# A minibinder against a polymerase nucleotidyl transferase domain

The binder covered an exposed strand edge, flanked by a helix and an aromatic-lined loop region, on a polymerase nucleotidyl transferase domain-containing protein from Pseudomonadota.

Target: MTNRSDHTSPTKPGVIDVDRIARDIINATVAAVAPERIVLFGSRARGDAGPDSDLDLLVVSRDSFTPQRTRQGELRRIRQALRAFRLPVDVLLYSSDEIDAWRQSPNHVIARSLREGITVYERS

Starting binder: MKRRRRRSKELVIWVKDKDGKIHAEFMLYERLDGIRIGLPLAHMTLTPEQLKKFVKKYGLKLVKVEIVDGVTYYTYYKPLKEE

A model of the two together, with the target as the first chain:
Amino acid sequence: MTNRSDHTSPTKPGVIDVDRIARDIINATVAAVAPERIVLFGSRARGDAGPDSDLDLLVVSRDSFTPQRTRQGELRRIRQALRAFRLPVDVLLYSSDEIDAWRQSPNHVIARSLREGITVYERS
Amino acid sequence: MKRRRRRSKELVIWVKDKDGKIHAEFMLYERLDGIRIGLPLAHMTLTPEQLKKFVKKYGLKLVKVEIVDGVTYYTYYKPLKEE
């Protein structure tokens, strides 16, 4: 618990209580699908987000998808876990090998996410 | 807001053209109840003529072109009608 700033030190605007809501959303996503990591990208990672800006998450699965664990099934689990939140959320779910396949294509959302993004969760 | 559910879909295609060899990923975005998810549908290798035919046949809109180290990257977009 911090007392207060001297009106000059910290950057106040644009980061009010978003980190707490974002942390709750990230934790719910982890609970739903147990990812290898989650990367925050977009305006919130760049620091130019407003209070109603989307929360853009790249969710990375360690393993490739299979008929027993499909991308669509995992995305459904994430959507269900996030229904309670009012903040708009964009979710991309890729396996690690899909990340590697596209990381060198600068216009692809994977490459953009890795370039501008902040890792906000990583297993072990 | 009184709308119970609002669903929208859109197609985004990321294209990498290296010396006439075109690699494309097709992404379907679906938004429902304030959550947008991206579903990669396919990735494939195309010739420039095949890409041109796809663009015309499906009415894809070119929304970005980037050239990096001699490689051209295209981004195409199309909103989809709900069925």
């Amino acid at each position: 618990m911090t007392n207060r700033s001297d009106h000059t030190s910290p950057t106040k605007p644009g980061v009010i209580d978003v980190d707490r809501i974002a942390r709750d959303i990230i934790n719910a996503t982890v609970a739903a699908v147990a990812p290898e990591r989650i990367v925050l990208f977009g305006s919130r990672a760049r620091g130019d987000a407003g209070p109603d800006s989307d929360l853009d998450l790249l969710v990375v699965s360690r393993d490739s998808f299979t008929p027993q664990r499909t991308r669509q099934g995992e995305l459904r689990r994430i959507r269900q876990a996030l229904r309670a939140f009012r903040l708009p959320v964009d979710v991309l779910l890729y396996s690690s090998d899909e990340i590697d396949a596209w990381r060198q294509s600068p216009n692809h959302v994977i490459a953009r996410s890795l370039r501008e993004g902040i890792t906000v969760y990583e297993r072990s | 807001m009184k709308r119970r559910r609002r669903r929208s879909k859109e197609l985004v295609i990321w294209v990498k053209d290296k010396d006439g060899k075109i690699h494309a990923e097709f992404m379907l975005y679906e938004r429902l109840d304030g959550i947008r998810i991206g579903l990669p549908l396919a990735h494939m290798t195309l010739t420039p003529e095949q890409l041109k035919k796809f663009v015309k046949k499906y009415g894809l809109k070119l929304v970005k072109v980037e050239i990096v180290d001699g490689v051209t990257y295209y981004t195409y977009y199309k909103p989809l009608k709900e069925e």

Every structure and binding effect described here was computed, not measured.

The third strand of the 83-residue binder paired with target V89 and V91, while its I35 and I37 lay against the target helix bearing L75, R79 and L82. Binder arginines met target D54 and D90, and binder W14, E25 and Y73 covered the target stretch from W102 to V109. Each mutant was compared with its parent, the best design at that point.

## E30H, R36N, P40Q, E66H

This mutant scored far below the parent and could not be placed reliably. It gave up side chains that had formed salt bridges with target R79 and D90, and a proline resting on target R71 and Y94. Any of these losses could have contributed.

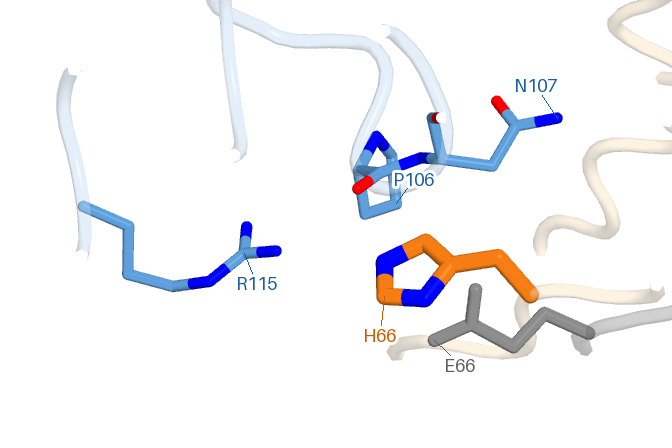
E66H on the parent's pose near target P106, N107 and R115, with the old side chain gray, the new one orange and target residues blue. Only one of the repeated predictions is pictured each time, with dashes for its possible hydrogen bonds; the text follows the consensus of the predictions, so the two can differ.

## R7N, V68K

The pair was predicted to be beneficial and was carried forward. Position 7 had no stable contact before or after, and lysine 68 lay on target P106 as valine had. Elsewhere, binder R5 gained a salt bridge to target D54, a hydrogen bond to the D52 backbone and packing against P88, suggesting an indirect gain through the binder's tail.

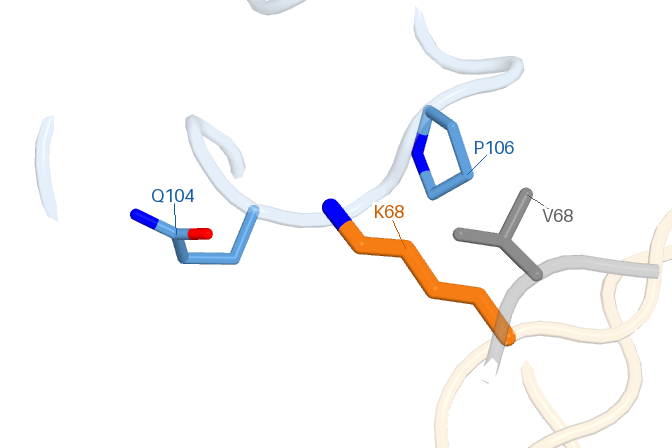
V68K beside target Q104 and P106.

## L32R, H43D

These mutations were predicted to be strongly deleterious, leaving no dependable pose. Binder L32 had rested against target R79, and H43 had only grazed target W102. Those contacts did not explain so large a decline.

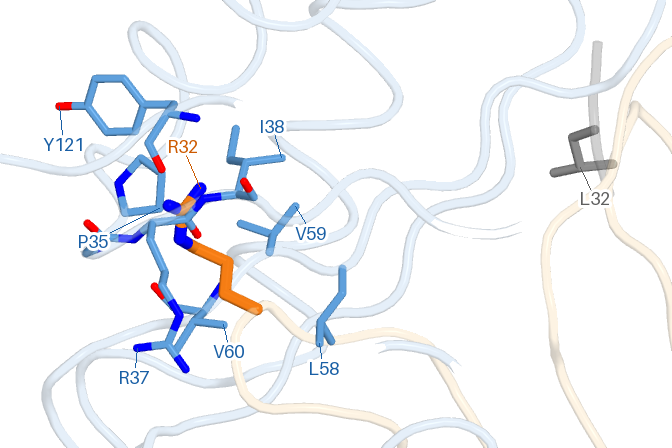
L32R on the parent's pose, with target residues including E36, R37 and Y121.

## M1Y, G38F, H43N, Y74H

By the score this mutant was far inferior, and its placement was uncertain. Binder G38 and Y74 had made backbone hydrogen bonds to target V91 and N107, respectively. A phenyl ring in place of glycine may have crowded the paired strands, though that mutation was not isolated.

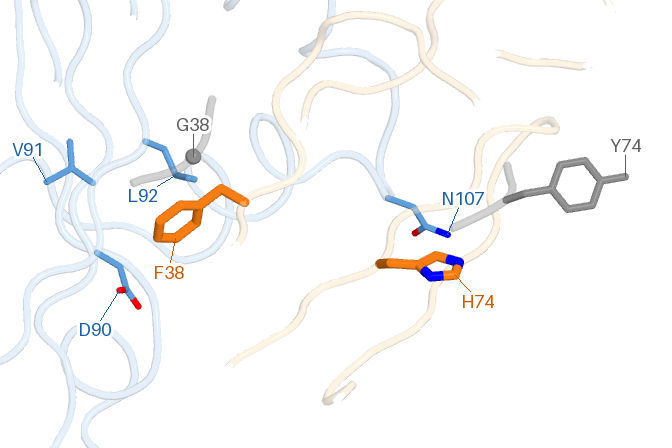
G38F and Y74H with target D90, V91, L92 and N107.

## K16F, I35V, R36M, I37L

The set scored far below the parent, with no reliable complex. Binder K16 had contacted target A101 and W102, and both isoleucines had lain on the target helix. Methionine could not reproduce the salt bridge from binder R36 to target D90, one plausible cause among several.

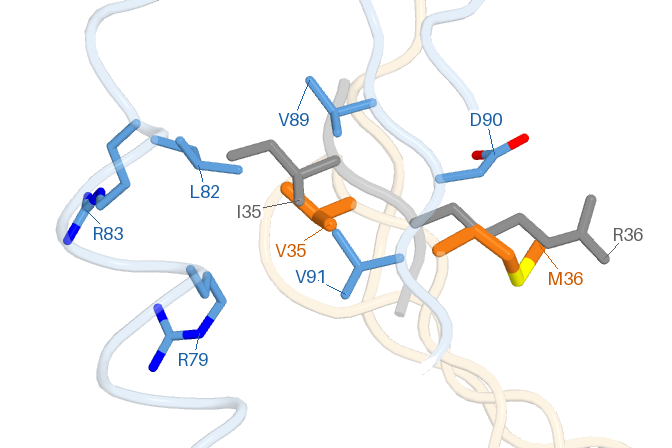
R36M and I35V with target residues including R79, L82 and D90.

## E25K, I35F

A strongly deleterious effect was predicted, and no pose was well supported. Binder E25 had hydrogen-bonded to target Y94 and H108, while I35 had fitted against target R79 and L82. Charge reversal, added bulk or both may have been responsible.

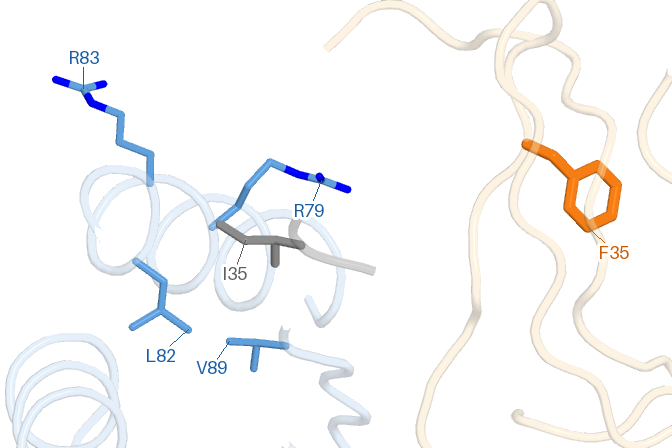
I35F on the parent's pose, with target R79, L82, R83 and V89.

## W14F, E25D, L32D, T75E

This combination was far inferior by the score and lacked a trustworthy pose. It shrank the ring covering target N107, H108 and V109, shortened the acid reaching target Y94, and put carboxylates at positions that had faced target R79 and N107. The effects could not be separated.

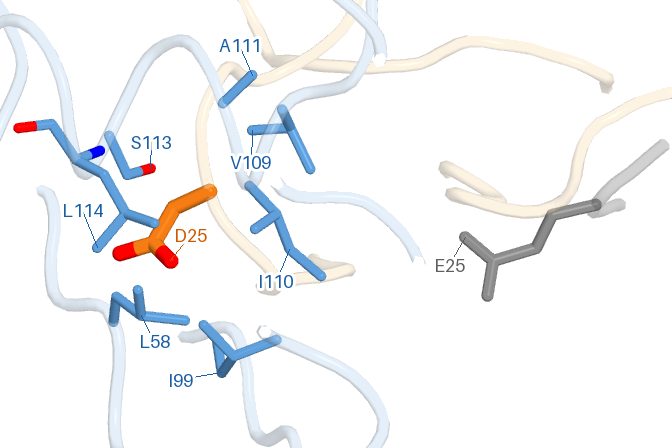
E25D on the parent's pose, with target residues including I99, V109 and I110.

## K2A, D17E

The prediction was roughly neutral, and the parent was retained. Alanine 2 brushed target D52, R86 and P88, where lysine had brushed R86, and binder M1 settled against R86 too. Position 17 still made no lasting contact, so little seemed to depend on either original side chain.

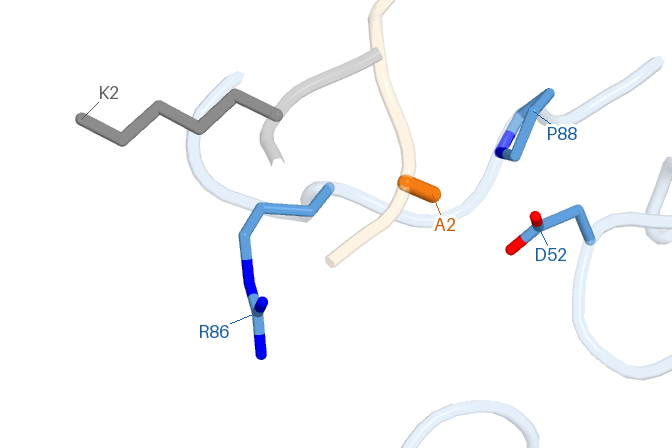
K2A near target D52, R86 and P88, with the parent laid onto the new pose.

## L32D, Y73K

The mutant scored far below the parent and found no clear placement. Binder L32 had lain on target R79, and Y73 across target S105, P106 and N107. Aspartate and lysine probably supplied less of that packing surface.

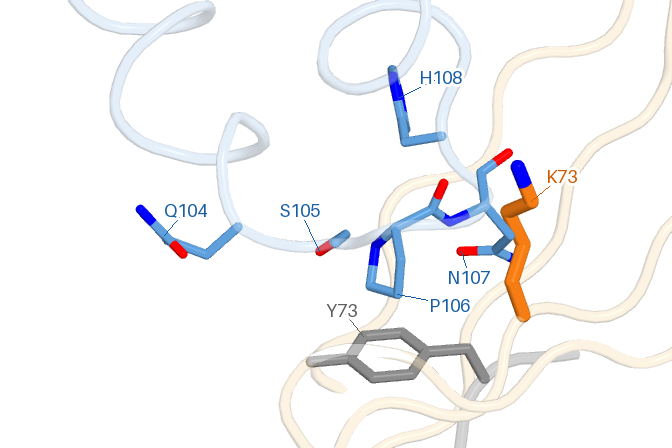
Y73K on the parent's pose, beside target Q104 through H108.

## R4E, K16A, E25S, K68R

Together these were predicted to be strongly deleterious, and the binder shifted. Position 4 let go of target R83 and R86, alanine 16 moved from target W102 to N107, and serine 25 lacked the hydrogen bonds to target Y94 and H108. Binder R5 also disengaged. A new salt bridge from binder R68 to target E116 evidently did not compensate.

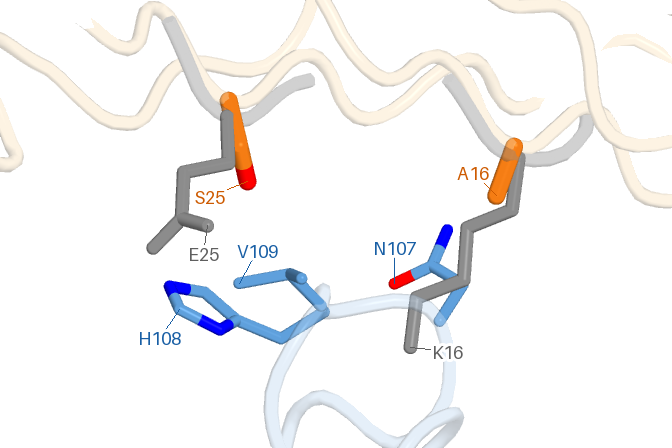
E25S and K16A near target N107, H108 and V109, with the parent laid onto the new pose.

## R3E, Y73F

This pair was inferior by the score. Phenylalanine kept tyrosine's packing on target S105, P106 and N107, while position 3 lost only a glancing contact with target R86 and P88. The contacts offered no clear explanation.

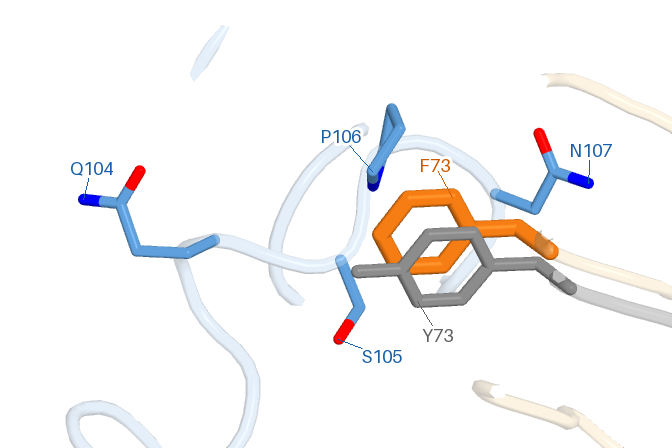
Y73F beside target Q104, S105, P106 and N107.

## R36H, Y73D

Scoring far below the parent, this mutant had no credible pose. Histidine, shorter and mostly uncharged, was probably a poor substitute for arginine opposite target D90. Aspartate offered no ring to cover the target loop around P106.

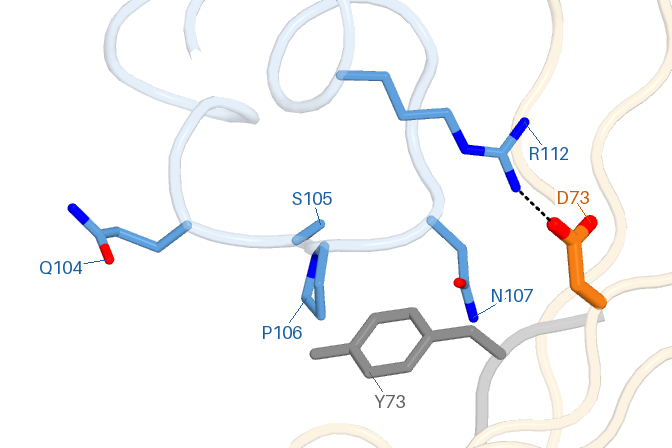
Y73D with target Q104 through N107 and R112.

## K16F, T75E

The two mutations were predicted to be deleterious. Position 16 lost its contacts with target A101 and W102, and position 75 its hydrogen bond to target N107. Binder W14 and M27 also lost packing, which suggested wider loosening despite a new salt bridge from binder E66 to target R112.

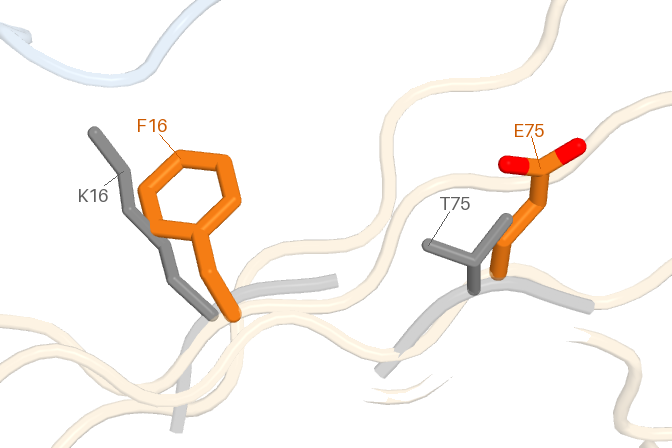
K16F and T75E, with the parent laid onto the new pose and no target residue near enough to draw.

## V15I, E25F

The result was far inferior by the score, with the pose unresolved. Binder V15 had scarcely reached target N107. The likelier cause lay at position 25, where phenylalanine could not replace the hydrogen bonds to target Y94 and H108, although neither mutation was tested alone.

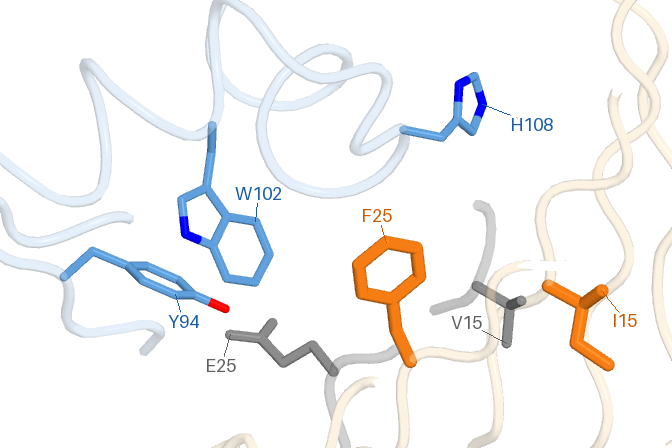
E25F and V15I with target Y94, W102 and H108.

## M1F, K2R, R31Q, I35M

A large deleterious effect was predicted. Glutamine 31 lost arginine's salt bridges to target D54 and D90, binder R5 lost its contacts, and positions 1 and 2 held no stable ones. Methionine 35 still lay on target R79 and L82 and also reached V89, so weaker charge pairing seemed the more likely explanation.

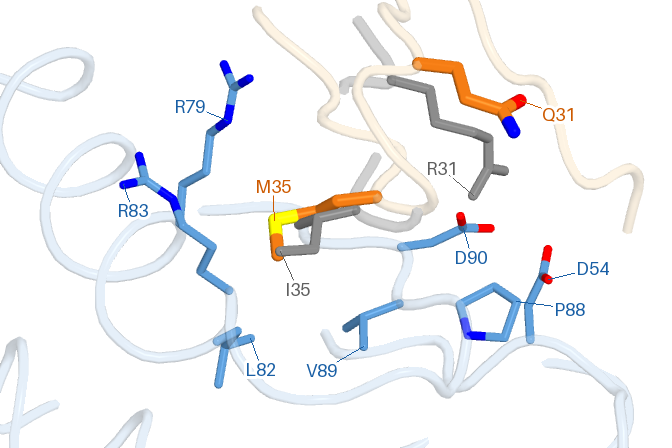
I35M and R31Q with target residues including D54, R79, L82 and D90.

## E25D, E30I, L32D, T75E

This mutant scored far below the parent and could not be positioned with confidence. It removed a salt bridge and leucine packing at target R79, and altered the hydrogen-bonding partners of target Y94, H108 and N107. Both flanks of the interface may have suffered.

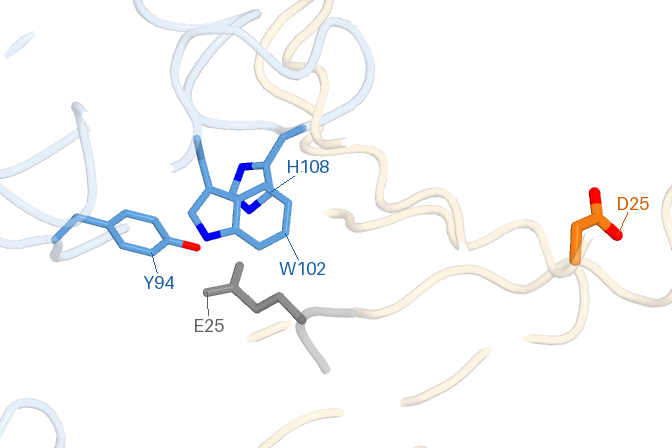
E25D on the parent's pose, with target Y94, W102 and H108.

## W14R, E25D

The pair was predicted to be strongly deleterious, and no convincing complex emerged. Arginine lacked the broad indole that had covered target N107, H108 and V109. Aspartate kept glutamate's charge but may have fallen short of target Y94 and H108.

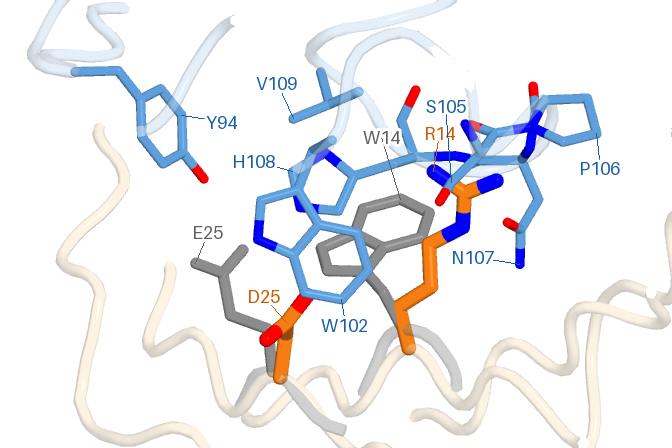
W14R and E25D on the parent's pose, with target residues including Y94, W102, N107 and H108.

## K16R, L32R, I37L, H43D

This mutant was superior by the score, and all four mutations were kept. Arginine 16 stayed on target W102 and hydrogen-bonded to target S105 instead of A101. Aspartate 43 turned a faint contact with W102 into packing and a hydrogen bond. Leucine 37 added target V91 to its contacts with L75 and R79. Arginine 32 kept its backbone hydrogen bond and packing at target R79 despite the like charge, although binder E30 lost its salt bridge there.

L32R and H43D had scored far below the same parent as a pair. Their effect therefore appeared to depend on K16R, I37L or both.

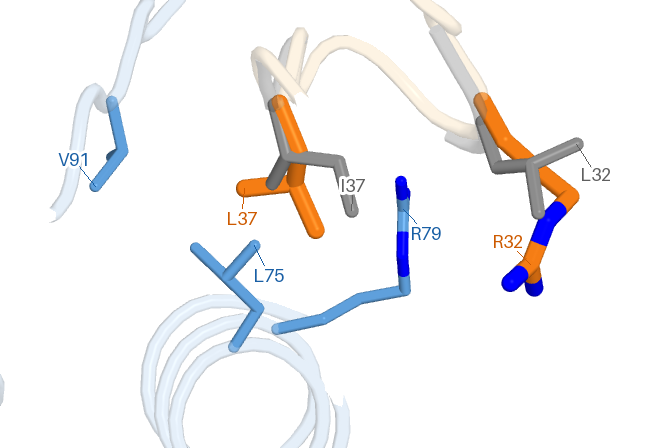
I37L and L32R with target L75, R79 and V91.

## The resulting design

The best design carried R7N, K16R, L32R, I37L, H43D and V68K. It scored far above the start, with a confidently predicted interface.

Final binder: MKRRRRNSKELVIWVRDKDGKIHAEFMLYERRDGIRLGLPLADMTLTPEQLKKFVKKYGLKLVKVEIKDGVTYYTYYKPLKEE

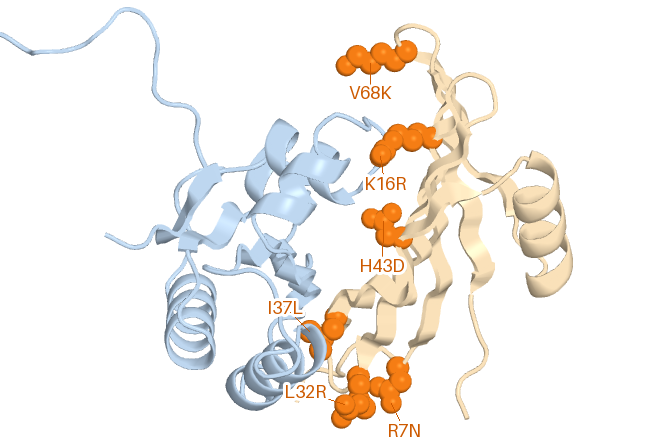
The final complex, with the target pale blue, the binder pale orange and side chains changed from the start as orange spheres.

## What the predictions favored

The predictions favored a binder that paired the backbone of G34, R36 and G38 with target V89 and V91, and set aliphatic side chains at 35 and 37 against the target helix. Arginines at binder positions 5, 31 and 36 complemented the acidic patch formed by target D54 and D90.

On the other flank, the preferred binder laid the aromatic rings of W14 and Y73 on the loop around target N107, with T75 supplying a hydrogen bond. Binder E25 reached target Y94 and H108, while R16 and D43 surrounded target W102, an arrangement favored in the company of R32 and L37.

Disfavored mutants included those that replaced binder E25, even with aspartate, removed the arginine at 31 or 36, placed a ring at 38, or introduced charge at 14, 73 or 75. Because every mutant combined mutations, these preferences remained inferences about single positions, and a substitution that scored poorly in one setting could still belong to a superior design.